The target is a STAS domain-containing protein from Rhodococcus.

Target sequence: MKTVLGARPTRRAPAEKPALFSWAVEPEHGRLSVDSAPAADGILVVRISGDIDVTTLPSFGSHLEEAIDERLPFVLDLTDVQFFCASALPVLEIMSARAHRLAVPWAVTGNNALRRPLTAMNMAAAIPFCTDLEDAFRLVAGGMRQGGRSA

Starting minibinder: SEEERRRKDEAIAQLEELYDRSWPRIEKLSLARQEAVRARIREAAFRTAAQGADGVDEDIREIREMIR

All the structures and changes in binding described here were computed, not measured.

The first variant put glutamate in place of the binder's Arg42 and leucine in place of Ala49, both on helix 2. The arginine had hydrogen-bonded to the target's Leu20 backbone and lain against Leu20, Phe21 and Trp23; the alanine had met Pro90 and Ile94. With these changes, the starting design was predicted to remain the better binder. No reliable pose emerged, but an acid beside hydrophobic residues, or crowding at position 49, could have been responsible.

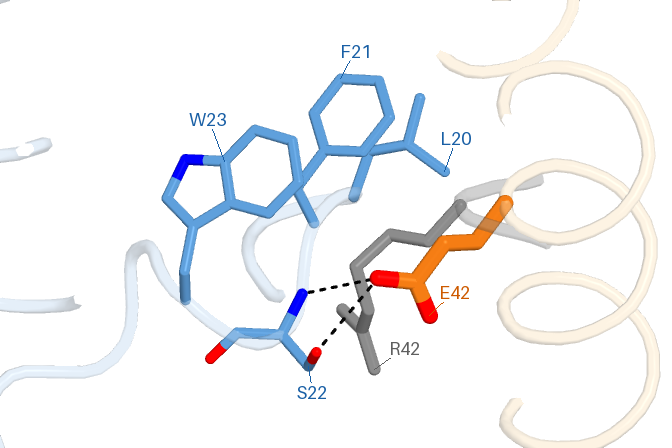
Glutamate in place of Arg42 near the target's Leu20, Phe21 and Trp23, with the old side chain gray, the new one orange and target residues blue. In every panel, a dashed line is a polar contact in that particular model; some don't hold up in repeat predictions, and the text doesn't count them.

On helix 1 came methionine in place of Ile12, which had rested on the target's Ile94, and asparagine in place of Asp20, which had paired with its Lys17. Together they were a large predicted setback. The complex could not be modelled with confidence, though neutralizing the aspartate would have removed a salt bridge.

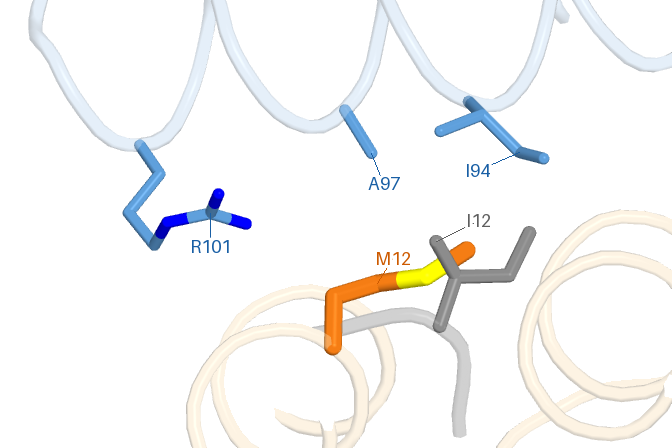
Methionine in place of Ile12, with the target's Ile94, Ala97 and Arg101.

Next were glutamine in place of Glu43, which had no lasting contact, and isoleucine in place of Phe46, which had covered the target's Trp23, Pro90, Val91 and Ile94. Predicted binding stayed about level, and neither change was kept. Gln43 remained uninvolved and Ile46 reached only Val91, suggesting that the ring's broad coverage was dispensable.

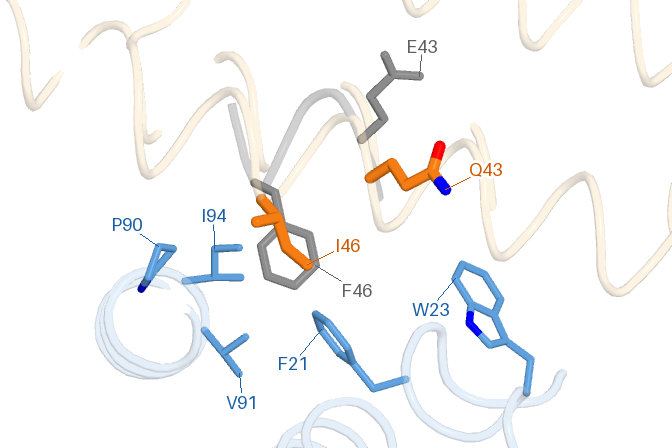
Isoleucine in place of Phe46 and glutamine in place of Glu43, with the target's Trp23, Pro90, Val91 and Ile94.

Isoleucine in place of Phe46 was then paired with alanine in place of Arg38, a helix 2 residue lying against the target's Pro18 and Leu20. This variant was predicted to far outperform the starting design and became the running best. Ile46 now met Phe21, while the target's Trp23 left the binder's Arg42, settled against its Ala38, Trp23 and Gln34, and hydrogen-bonded to its Tyr19. Since Ile46 had shown no benefit before, the likelier cause was that shortening residue 38 opened a pocket for the target's indole.

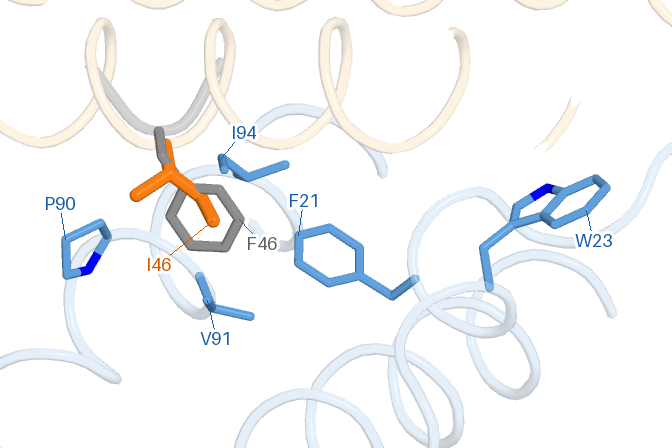
Isoleucine in place of Phe46, with the target's Phe21, Trp23, Pro90, Val91 and Ile94.

The following variant had histidine in place of Arg5 and tryptophan in place of Asp20. The arginine had touched the target's Ala126 and hydrogen-bonded to its Asn122 backbone; the aspartate had held Lys17. The pair was a severe setback for predicted binding and gave no dependable pose. Both replacements of Asp20 had now accompanied that result, hinting that its charge mattered, although neither was tested alone.

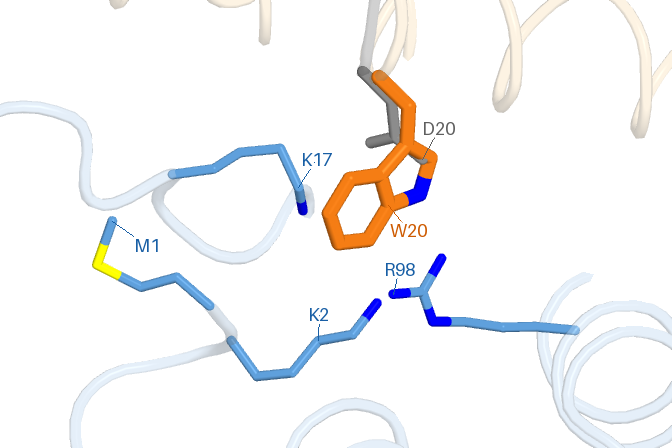
Tryptophan in place of Asp20, with the target's Lys17 and Arg98.

Then came phenylalanine in place of Ile12, still on the target's Ile94, and glycine in place of Ala13, which had touched Arg101. Predicted binding rose, and both were carried forward. Phe12 spread across Glu93, Ile94 and Ala97, while Gly13 only grazed Arg101. The binder lost the hydrogen bond from Arg5 and the contact from Ile46, but its Asp9 also escaped the like charge of Glu93. Wider coverage of the target helix and less repulsion may both have helped.

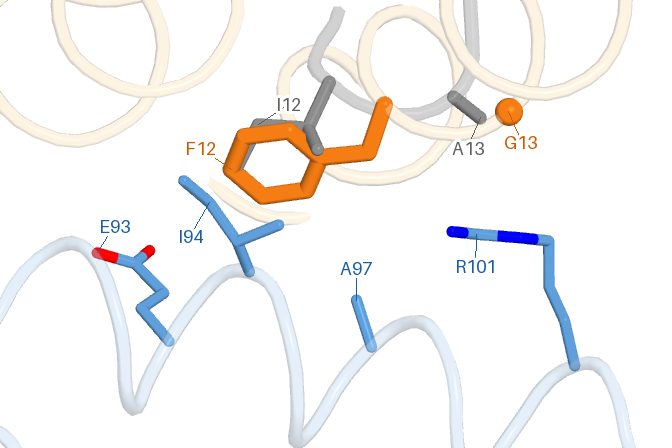
Phenylalanine in place of Ile12 and glycine in place of Ala13, with the target's Glu93, Ile94, Ala97 and Arg101.

Arginine in place of Glu27, which had no stable partner, was combined with methionine in place of Ala49, beside the target's Pro90 and Ile94. The running best was predicted to remain much the better binder. Arg27 just brushed Pro14, and Met49 met Pro90 and Glu93 but not Ile94. As with leucine earlier, a long hydrophobic side chain may have fitted poorly here, though the charge reversal at 27 could also have hurt.

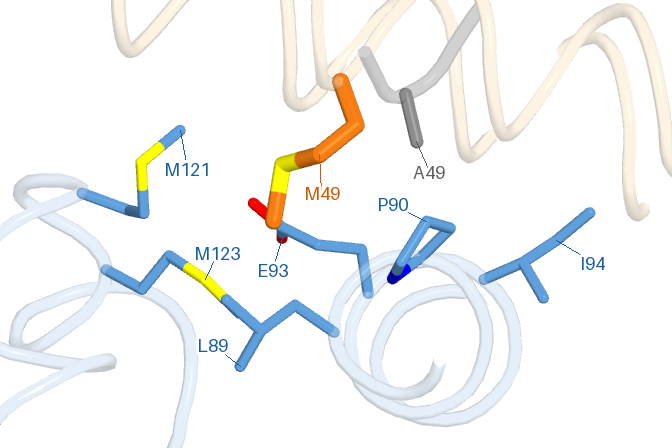
Methionine in place of Ala49, with the target's Pro90, Glu93 and Ile94.

Two helix 2 residues bordering the target's Trp23 changed next, with isoleucine in place of Gln34 and tryptophan in place of Glu35. This was a predicted setback. Both new side chains still touched that tryptophan, but the binder's own Trp23 no longer did, so a bulkier rim may have disturbed the pocket.

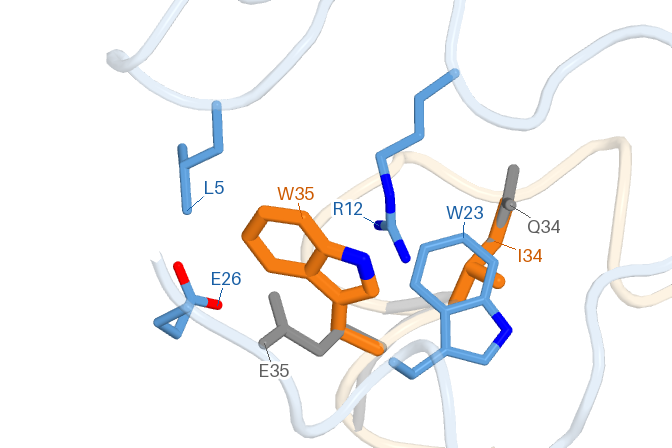
Tryptophan in place of Glu35 and isoleucine in place of Gln34, with the old binder laid onto the new pose, near the target's Trp23 and Glu26.

Further along helix 2 came leucine in place of Ala45, which had touched the target's Ile94, and lysine in place of Arg47, which had no steady contact. Computed binding went up, making this the running best. Leu45 still met Ile94, and Lys47 stayed out of the interface. Fuller hydrophobic packing by leucine was a plausible reason, although the changes were not separated.

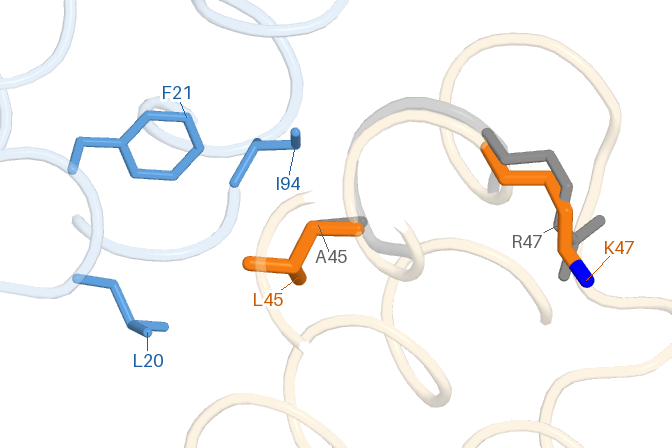
Leucine in place of Ala45 and lysine in place of Arg47, with the target's Leu20, Phe21 and Ile94.

The next variant put alanine in place of Phe12 and tyrosine in place of the binder's Trp23. The former had spanned the target's Glu93, Ile94 and Ala97, the latter its Lys17, Pro18 and Trp23. The running best was predicted to bind far better. Ala12 merely skimmed Arg101, while Tyr23 kept Lys17 and Pro18 but, along with the binder's Leu31, lost the target's tryptophan. Shrinking both aromatics probably weakened two patches at once.

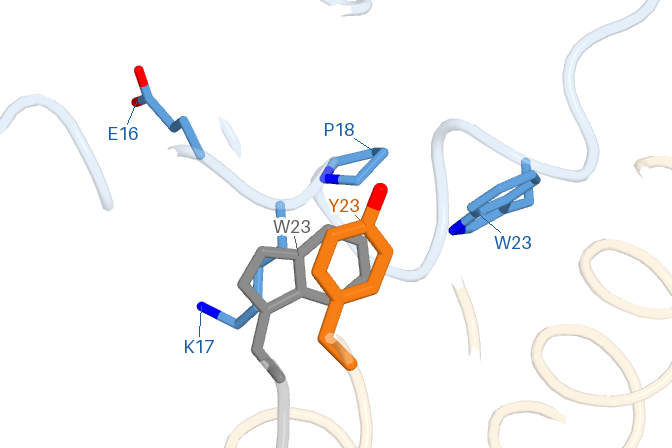
Tyrosine in place of the binder's Trp23, with the target's Lys17, Pro18 and Trp23.

Proline in place of Tyr19 came with phenylalanine in place of Leu45, the neighbor of the target's Ile94. The tyrosine had lain along Lys17 and Leu20 and hydrogen-bonded to the target's Pro18 backbone and Trp23. The predicted setback was large. Pro19 touched Pro18 and Trp23 without those bonds, Phe45 met Leu20 and Ile94, and the pose shifted, loosening contacts along helix 1. Proline may well have distorted that helix too.

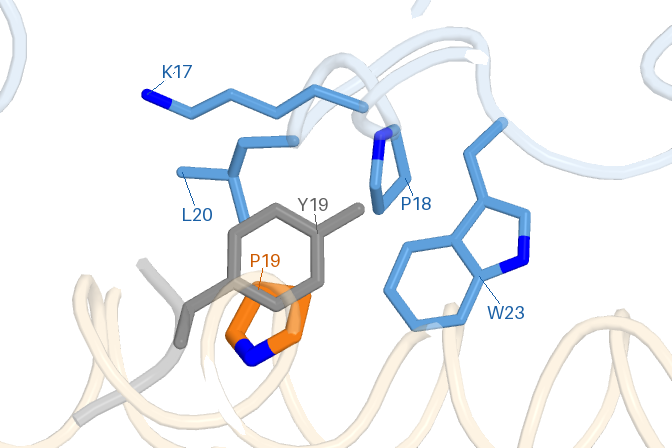
Proline in place of Tyr19, with the target's Lys17, Pro18, Leu20 and Trp23.

Next came glutamate in place of Gly13, barely within reach of the target's Arg101, and leucine in place of Ala38, against its Trp23. Predicted binding fell sharply. Glu13 lay against Arg101 without forming a salt bridge. Leu38 still touched the target's tryptophan, but the binder's Trp23 and Leu31 lost it, and Tyr19 lost its hydrogen bond to it. Leucine probably occupied the space the indole needed.

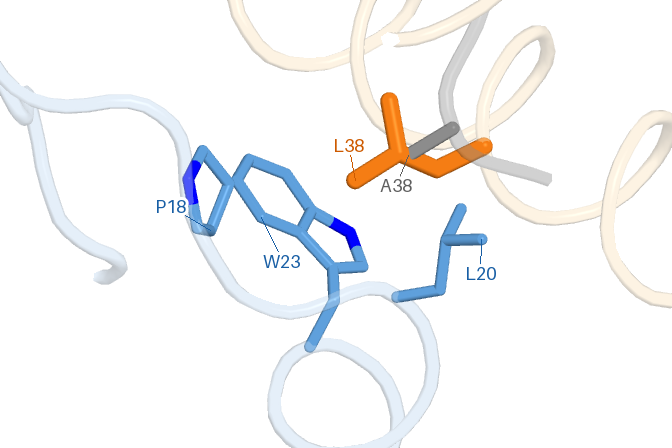
Leucine in place of Ala38, with the target's Pro18, Leu20 and Trp23.

Valine was then tried in place of both Leu31, which had touched the target's Trp23, and Leu45, which had touched Ile94. The running best stayed far ahead in predicted binding. Val31 made no lasting contact, whereas Val45 retained Ile94. Shorter reach and valine's lower helix propensity could both have contributed.

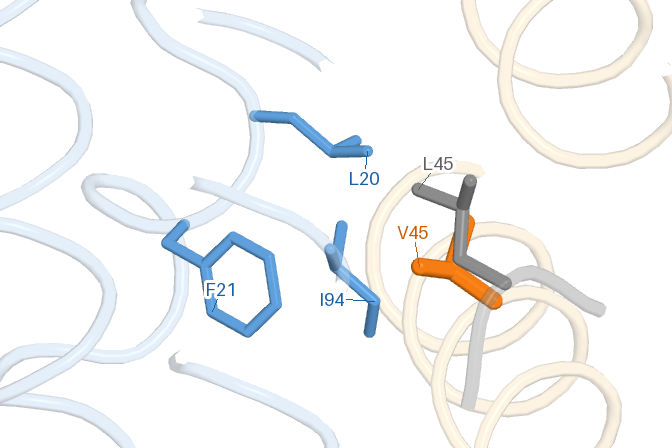
Valine in place of Leu45, with the target's Leu20, Phe21 and Ile94.

Another variant had phenylalanine in place of both Asp9, at the fringe of the target's Ala97 and Arg101, and Leu45, on Ile94. This was a major setback for modelled binding. Phe9 met Ala97, His100 and Arg101, and Phe45 added Leu20, so the contacts did not explain the loss. Phe45 had now featured in two poor variants, suggesting that the ring was too bulky.

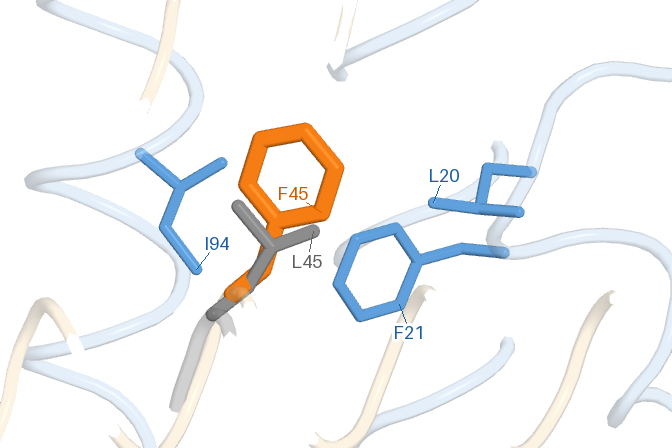
Phenylalanine in place of Leu45, with the target's Leu20, Phe21 and Ile94.

Isoleucine in place of Arg42 was paired with asparagine in place of Ala49. The arginine had bonded to the target's Leu20 backbone and touched Leu20, Phe21 and Ala24; the alanine had met Pro90 and Ile94. Predicted binding was essentially flat, and the running best stood. Ile42 kept Leu20 and Phe21 without the hydrogen bond, while Asn49 kept both neighbors and bonded to Glu93. The binder's Asp20 gained a salt bridge to Arg98, but Phe12 lost Glu93, so gains and losses may have cancelled.

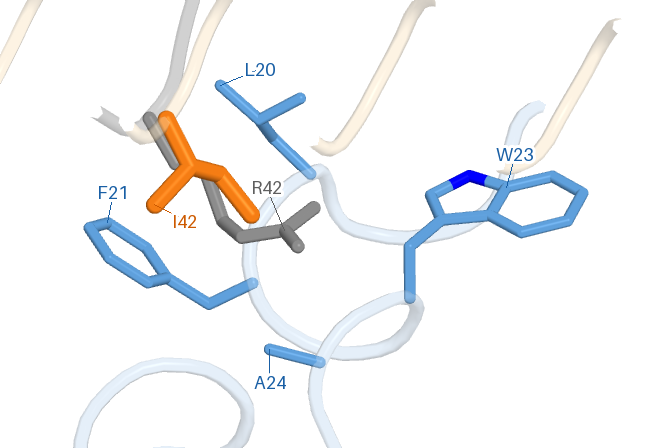
Isoleucine in place of Arg42, with the target's Leu20, Phe21, Trp23 and Ala24.

Phenylalanine in place of Tyr19, the hydrogen-bonding partner of the target's Pro18 and Trp23, came with glycine in place of Ala38, beneath that same tryptophan. The running best was predicted to be much the stronger binder. Phe19 touched Lys17, Leu20 and Trp23 but made neither bond. Gly38 scarcely reached the indole, and the binder's Leu31 and Glu35 lost it, although Ile26 gained it. The missing hydroxyl and methyl groups probably both helped seat it.

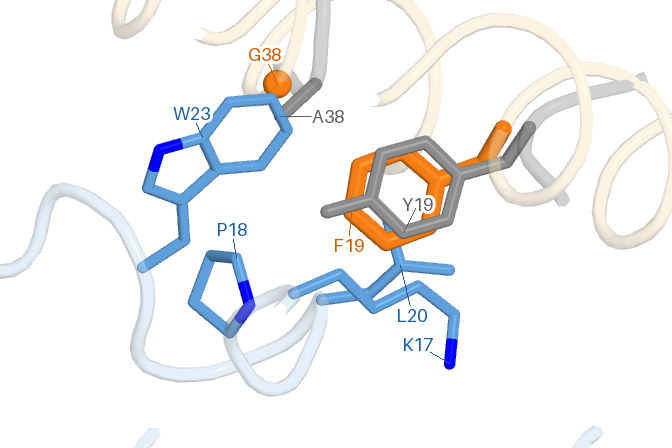
Phenylalanine in place of Tyr19 and glycine in place of Ala38, with the target's Lys17, Pro18, Leu20 and Trp23.

The best design overall therefore carried Phe12, Gly13, Ala38, Leu45, Ile46 and Lys47. It had a confidently modelled interface and was predicted to bind far better than the starting design.

Final sequence: SEEERRRKDEAFGQLEELYDRSWPRIEKLSLARQEAVAARIREALIKTAAQGADGVDEDIREIREMIR

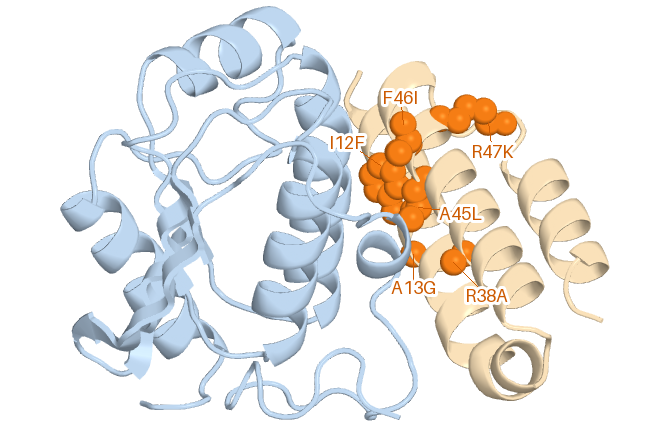
The final complex, with the target pale blue, the binder pale orange and side chains that differ from the start as orange spheres.

For this target, the predictions favored a pocket around its Trp23, with alanine at binder position 38, tryptophan at 23, leucine at 31, Gln34 and Glu35 at the rim, and a hydrogen-bonding tyrosine at 19. Against the target's Ile94 helix, they favored an aromatic at binder position 12, leucine at 45 and a compact residue at 49. Binder position 42 tolerated arginine or isoleucine over the target's Leu20 and Phe21. Salt bridges completed the modelled interface, joining the binder's Lys8 to Glu93, its Glu16 to Arg98 and Arg101, and its Asp20 to Lys17, though only Asp20 was varied.

With the caution that changes came in pairs, the predictions argued against filling or further hollowing the pocket at 38, enlarging its rim, removing the hydroxyl at 19 or the charge at 20, and placing an acid at 42, phenylalanine or valine at 45, or a long hydrophobic side chain at 49.